# Antibody Fv design against threonine-phosphate decarboxylase

The target is threonine-phosphate decarboxylase from Pseudomonadota, possibly a single domain of it: MLADRPAQHLQRQRLLIDSARLQQLLTVNGLEPSGGCALFQRVELANAAQLHGFLAERGVLVRLFNTPPGIRFGLPADEPGWQRLARGLSDFQQRYK

The starting Fv, numbered sequentially along its heavy (H:) and light (L:) chains, with target residues left unprefixed: VH: QVQLVQSGAEVKKPGSSVKVSCKASGGDFDILIPSWVRQAPGQGLEWMGGILPEFDIINYAQKFQGRVTITADESSAYMELSSLRSEDTAVYYCATTSLEPGLNGLAYWGQGTLVTVSS VL: DIQMTQSPSTLSASVGDRVTITCRASQNIKKNLAWYQQKPGKAPNLLIYKASNLHTGVPSRFSGSGSGTEFTLTISSLQPDDLATYYCQQEGSHKTFGQGTKVEVK

All structures and binding outcomes here are computational predictions, and none comes from an assay.

## L to P at position H:52, P to V at position H:101, K to S at position L:30

In the starting design, the first incumbent, H:L52 in CDR-H2 packs against target L25 and H:P101 in CDR-H3 against L16. L:K30 in CDR-L1 only grazes E32 and E44.

The predicted verdict on these mutations is greatly reduced binding, and they are dropped. The variant has no reliable pose. Moving proline out of one loop and into another could reshape both, but no single mutation can be blamed.

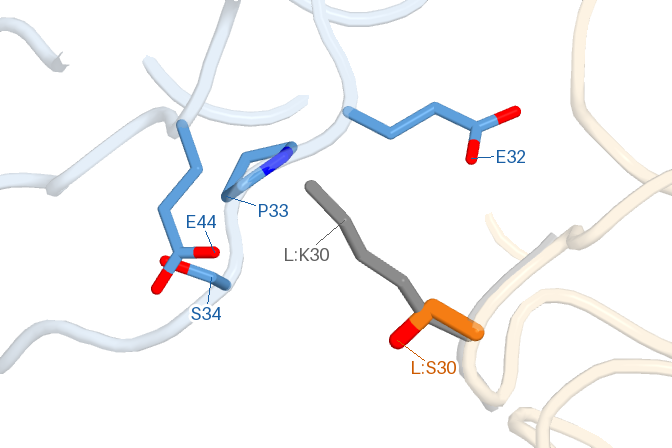
K to S at position L:30, overlaid on the incumbent's pose near E32, P33, S34 and E44, with the old side chain gray, the new one orange and target residues blue. Only one of the repeated predictions is pictured each time, with dashes for its possible hydrogen bonds; the text follows the consensus of the predictions, so the two can differ.

## N to V at position L:28

L:N28 sits in CDR-L1 and has no lasting contact with the target.

With valine here, predicted binding holds about steady, and the incumbent stays. L:V28 makes no lasting contact either, which probably explains why the switch from polar to hydrophobic matters so little.

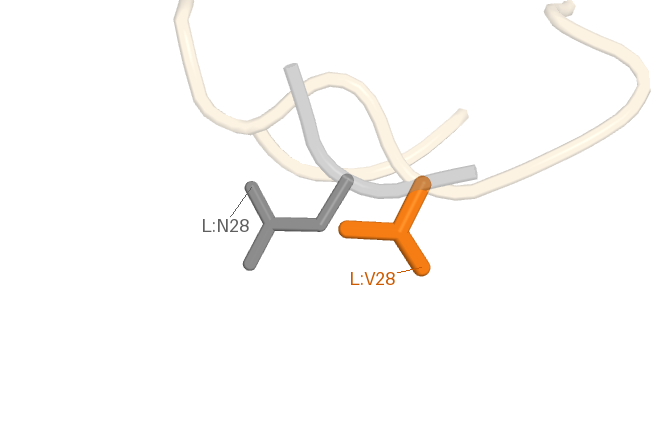
N to V at position L:28, with no target residue close enough to draw.

## E to D at position H:54, N to S at position H:59

Both positions lie in CDR-H2. H:E54 packs against R21 and forms a salt bridge with it, while sitting near the like-charged E79. H:N59 hydrogen-bonds to the backbone of V28.

Versus the incumbent, this variant is predicted to be the weaker binder and is set aside. Its pose is uncertain. Both replacements are shorter and may reach their polar partners less easily, though their effects cannot be separated.

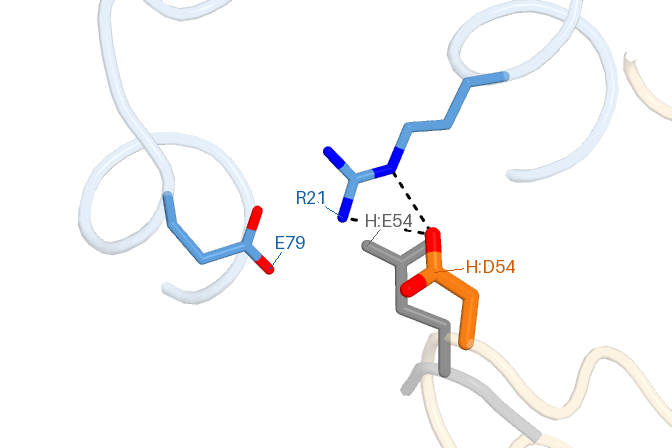
E to D at position H:54, with R21 and E79.

## T to V at position H:97, K to N at position L:31

H:T97 in CDR-H3 brushes Q24, and L:K31 in CDR-L1 has no steady partner on the target.

The variant gains predicted affinity and becomes the incumbent, carrying both mutations forward. H:V97 still only brushes Q24, and L:N31 remains out of steady contact. The hydrogen bonds from H:N104 to Q24 and from L:N32 to E32 actually disappear, so the contacts do not explain the gain.

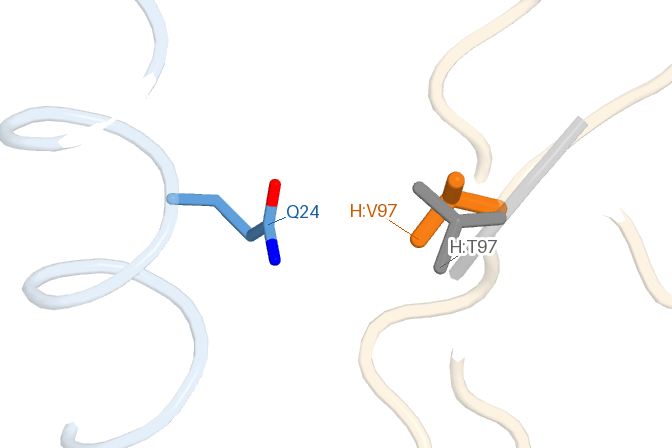
T to V at position H:97, with Q24.

## L to W at position H:52, G to Y at position L:92

In the incumbent, H:L52 rests on both L25 and V28, hydrophobic neighbors on one target helix. L:G92 in CDR-L3 lies at the fringe of T27 and E32.

The computed verdict is sharply reduced binding, so neither mutation is kept. No dependable pose emerges. Tryptophan may be too broad for its site, or tyrosine may crowd a spot where glycine needs almost no room.

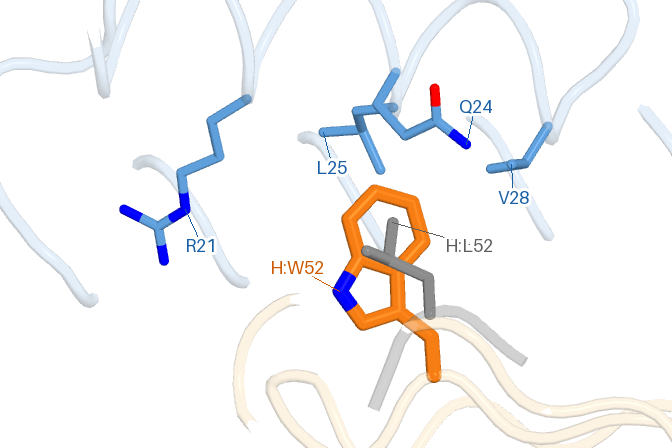
L to W at position H:52, with R21, Q24, L25 and V28.

## E to D at position H:54, I to L at position H:57, E to W at position H:100

H:E54 pairs with R21 close to E79, and H:I57 in CDR-H2 packs against V28. H:E100 in CDR-H3 has no persistent target contact.

Modelled binding deteriorates versus the incumbent, which stays. H:D54 keeps both the salt bridge and the nearby like charge, H:L57 still meets V28, and H:W100 adds packing on Q13 and I17. Elsewhere, H:F55 reaches R21 and L:N32 regains its hydrogen bond to E32, while L:K30 loses its packing on S34.

These contacts do not account for the decline. Aspartate at H:54 has now appeared in two weaker variants, which makes it a suspect, but it is never tested alone.

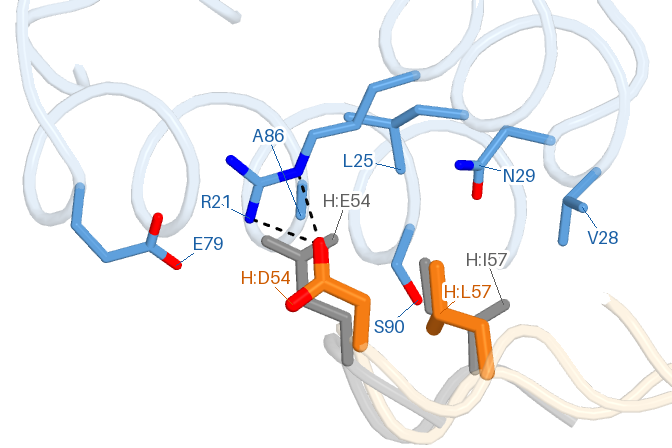
E to D at position H:54 and I to L at position H:57, with R21, L25, V28, N29, E79, A86 and S90.

## L to V at position H:52

H:L52 spans L25 and V28, and valine is a carbon shorter.

Against the incumbent, the valine variant is expected to be a far weaker binder and is discarded. H:V52 keeps V28 but loses L25. As this is the only mutation, it suggests that the position needs enough reach to cover both residues, and that being hydrophobic is not sufficient.

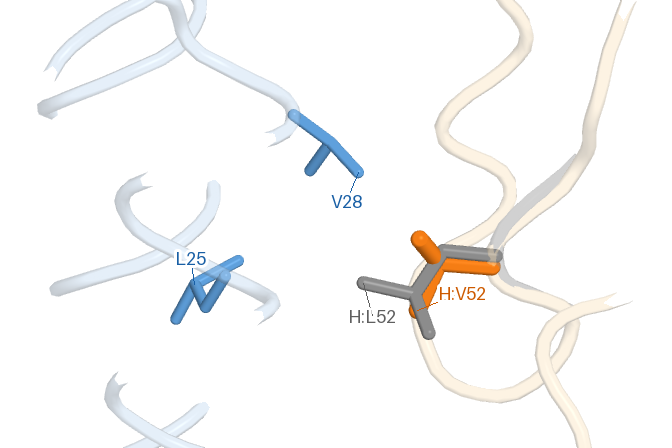
L to V at position H:52, with L25 and V28.

## L to Y at position H:52

The same leucine, lying against L25 and V28, gives way to an aromatic ring with a hydroxyl group.

The tyrosine variant gains affinity in the prediction and takes over as incumbent. H:Y52 keeps L25 and V28, adds packing on Q24 and hydrogen-bonds to the backbone of R21. H:V97 now packs against Q24 too.

The ring probably covers more of the helix while the hydroxyl anchors it. Tryptophan is bulkier and lacks that hydroxyl, so it may not fit in the same way, although its variant also carries another mutation.

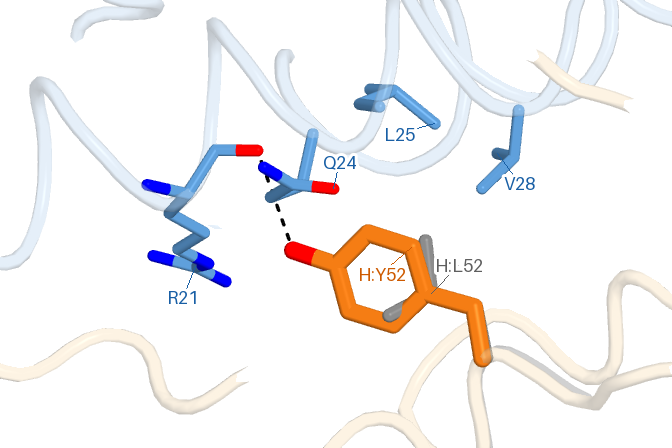
L to Y at position H:52, with R21, Q24, L25 and V28.

## I to Y at position H:57, P to M at position H:101, K to Q at position L:30

H:I57 sits against V28 and H:P101 against L16. L:K30 now hydrogen-bonds to the backbone of E32 and E44 and packs on S34.

The predicted verdict on this set is much weaker binding, and the incumbent stands. The variant cannot be placed on the target with confidence. Extra bulk at H:57, a looser CDR-H3 without proline, or the lost positive charge at L:30 could each contribute.

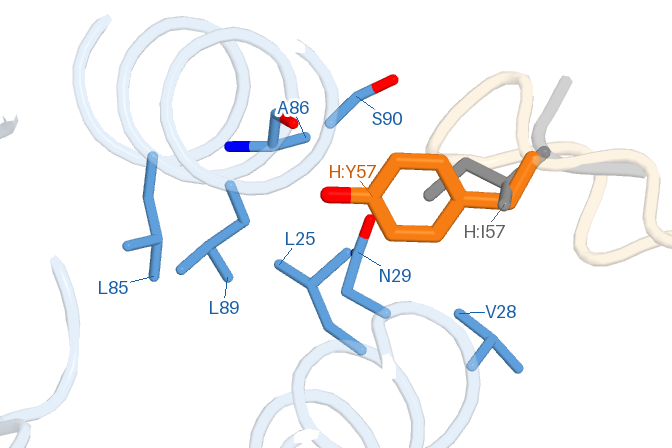
I to Y at position H:57, overlaid on the incumbent's pose with L25, V28, N29, L85, A86, L89 and S90.

## I to T at position H:58, N to R at position L:32, S to A at position L:93

H:I58 in CDR-H2 makes no steady target contact. L:N32 in CDR-L1 packs against E32, and L:S93 in CDR-L3 against V28.

Predicted binding improves over the incumbent, and all three mutations carry forward. L:R32 keeps the packing on E32 and adds a salt bridge, and L:K30 also forms one with E32. L:A93 stays on V28, while H:T58 has no steady contact.

Positive charge plausibly suits this acidic loop residue, and a methyl group may suit V28 better than a hydroxyl does. The gain belongs to the set as a whole.

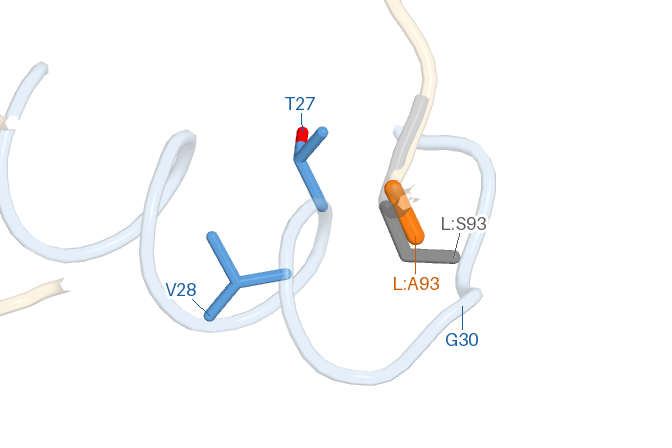
S to A at position L:93, with T27, V28 and G30.

## Y to D at position H:52, I to M at position H:57

H:Y52 covers Q24, L25 and V28 and bonds to the R21 backbone. H:I57 also leans on V28.

Versus the incumbent, this variant is modelled as a much weaker binder and goes no further. It finds no trustworthy pose. A short, charged aspartate against hydrophobic residues is a likely cause, consistent with the need for reach at H:52, but methionine may share the blame.

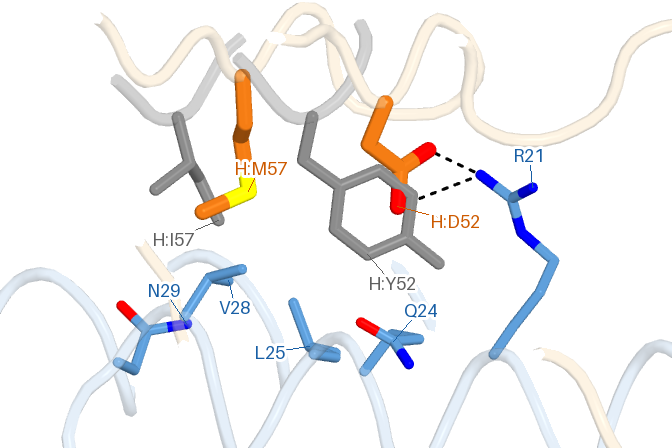
Y to D at position H:52 and I to M at position H:57, with R21, Q24, L25, V28 and N29.

## F to H at position H:55

H:F55 in CDR-H2 packs against L25 on one helix and W82, Q83 and A86 on another.

The histidine variant loses a great deal of predicted affinity and is not kept. H:H55 still touches L25, W82 and A86 and gains a hydrogen bond to R21, but it loses Q83. The salt bridge from L:K30 to E32 also goes. This largely hydrophobic patch seems to need a nonpolar ring, and the new hydrogen bond does not compensate.

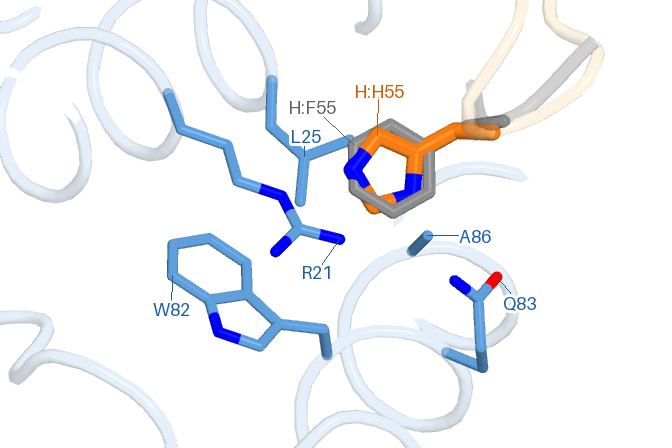
F to H at position H:55, with R21, L25, W82, Q83 and A86.

## I to V at position H:33

H:I33 in CDR-H1 packs against Q24, and valine trims it by one carbon.

The computed verdict on valine is reduced binding, so isoleucine stays. H:V33 still meets Q24, while the distant salt bridge from L:K30 to E32 is lost. The smaller side chain may fit less snugly, though the contacts give no clear local cause.

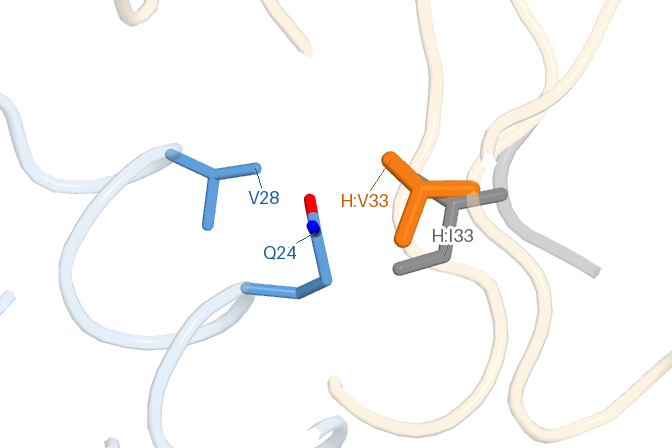
I to V at position H:33, with Q24 and V28.

## I to T at position H:33, L to S at position H:99, G to Q at position L:92

H:I33 rests on Q24, and H:L99 in CDR-H3 lies along A20, R21 and Q24. L:G92 just skims T27.

Expected binding deteriorates steeply versus the incumbent, and the set is dropped. The pose is unresolved. Threonine and serine put smaller, polar groups where hydrocarbon meets the helix, which probably weakens packing. Glutamine may also crowd L:92, as tyrosine might have earlier.

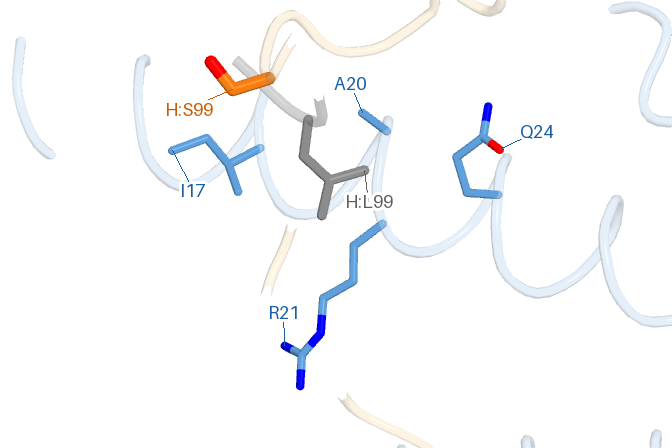
L to S at position H:99, overlaid on the incumbent's pose with I17, A20, R21 and Q24.

## E to Q at position H:54, K to R at position L:30, R to L at position L:32

H:E54 forms a salt bridge with R21 near E79. L:K30 and L:R32 both pair with E32, on which L:R32 also packs.

Versus the incumbent, this variant is predicted to be about an equally good binder and does not replace it. H:Q54 packs on and hydrogen-bonds to R21, and its backbone bonds to Q83. L:R30 shifts to a salt bridge with E44 and packs on S34, while L:L32 keeps only the packing on E32. H:F55 gains contact with R21, and L:K50 hydrogen-bonds to Q23.

The new contacts and the relief of repulsion near E79 may offset the lost charge pairs. The original salt bridges therefore appear replaceable.

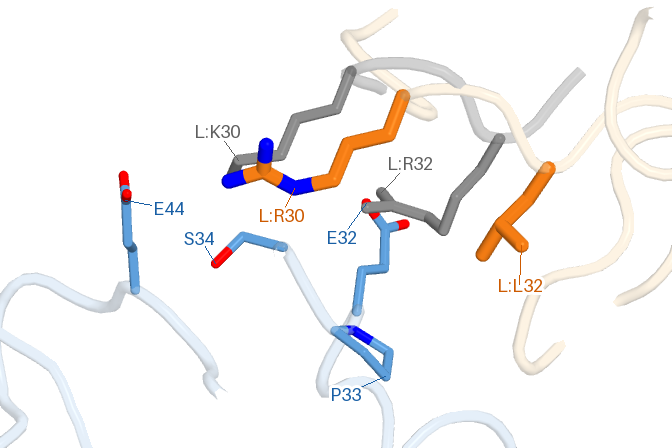
K to R at position L:30 and R to L at position L:32, with E32, P33, S34 and E44.

## E to T at position H:54, I to V at position H:57, P to T at position H:101

H:E54 pairs with R21, H:I57 packs against V28, and H:P101 now covers both L16 and I17.

The variant loses predicted affinity by a wide margin, leaving the incumbent in place. No pose is modelled with confidence. Shorter side chains in CDR-H2 may lose their grip. Every variant that replaces H:P101 fares much worse, hinting that proline holds CDR-H3 in shape, but each has other mutations too.

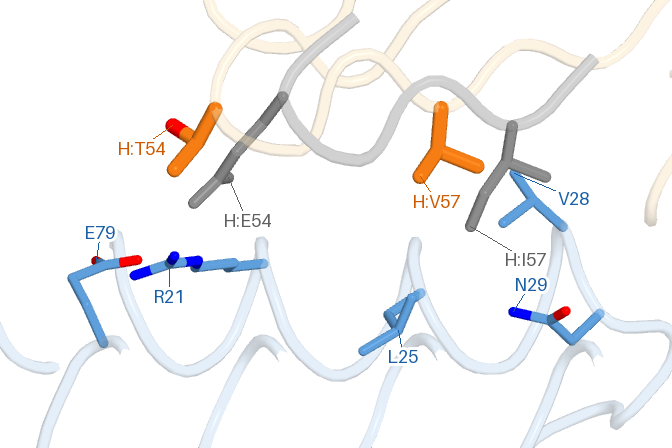
E to T at position H:54 and I to V at position H:57, with R21, L25, V28, N29 and E79.

## K to W at position L:30

L:K30 forms a salt bridge with E32, and tryptophan is large and uncharged.

The predicted verdict on tryptophan is reduced binding, so lysine stays. L:W30 packs against S34 without a salt bridge, and H:V97 loses its packing on Q24. With E32 and E44 nearby, the site probably prefers a positive charge, which fits the tolerance of arginine in an earlier combination.

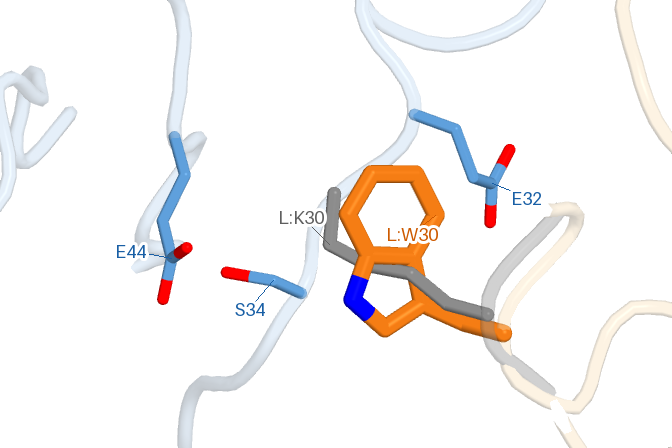
K to W at position L:30, with E32, S34 and E44.

## The final design and what the target wants

The best design overall has a confidently modelled interface and is predicted to bind far better than the start. Its heavy chain carries L to Y at position H:52, I to T at position H:58 and T to V at position H:97. Its light chain carries K to N at position L:31, N to R at position L:32 and S to A at position L:93.

Final sequence: VH: QVQLVQSGAEVKKPGSSVKVSCKASGGDFDILIPSWVRQAPGQGLEWMGGIYPEFDITNYAQKFQGRVTITADESSAYMELSSLRSEDTAVYYCATVSLEPGLNGLAYWGQGTLVTVSS VL: DIQMTQSPSTLSASVGDRVTITCRASQNIKNRLAWYQQKPGKAPNLLIYKASNLHTGVPSRFSGSGSGTEFTLTISSLQPDDLATYYCQQEGAHKTFGQGTKVEVK

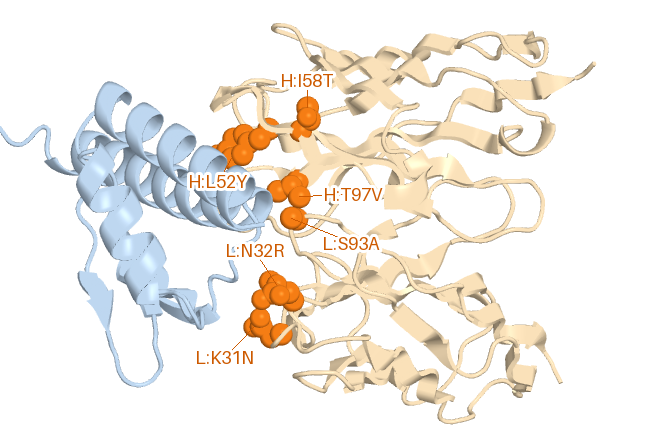
The whole final complex, with the target pale blue, the binder pale orange and the side chains that differ from the start as orange spheres.

The predictions favor close packing along the target helix from L16 to V28, led by CDR-H2. The clearest preferences are tyrosine at H:52, covering Q24, L25 and V28 while bonding to the R21 backbone, and phenylalanine at H:55, between L25 and the helix bearing W82. Isoleucine at H:33 is preferred to valine against Q24.

With support only from combined mutations, they also favor keeping the nonpolar H:I57, H:V97, H:L99, H:P101 and L:A93 against the first helix, and H:N59 for its bond to the V28 backbone. H:54 appears to suit a long polar side chain facing R21, either glutamate or glutamine. CDR-L1 does best with positive charge near E32 and E44, particularly at L:30.

The predictions argue against shortening H:52 or H:33, putting a polar ring at H:55, or placing tryptophan at L:30. More tentatively, they disfavor short residues at H:54, replacing H:P101 and enlarging L:G92. An added contact does not by itself improve predicted binding, least of all when it comes at the cost of the hydrophobic fit.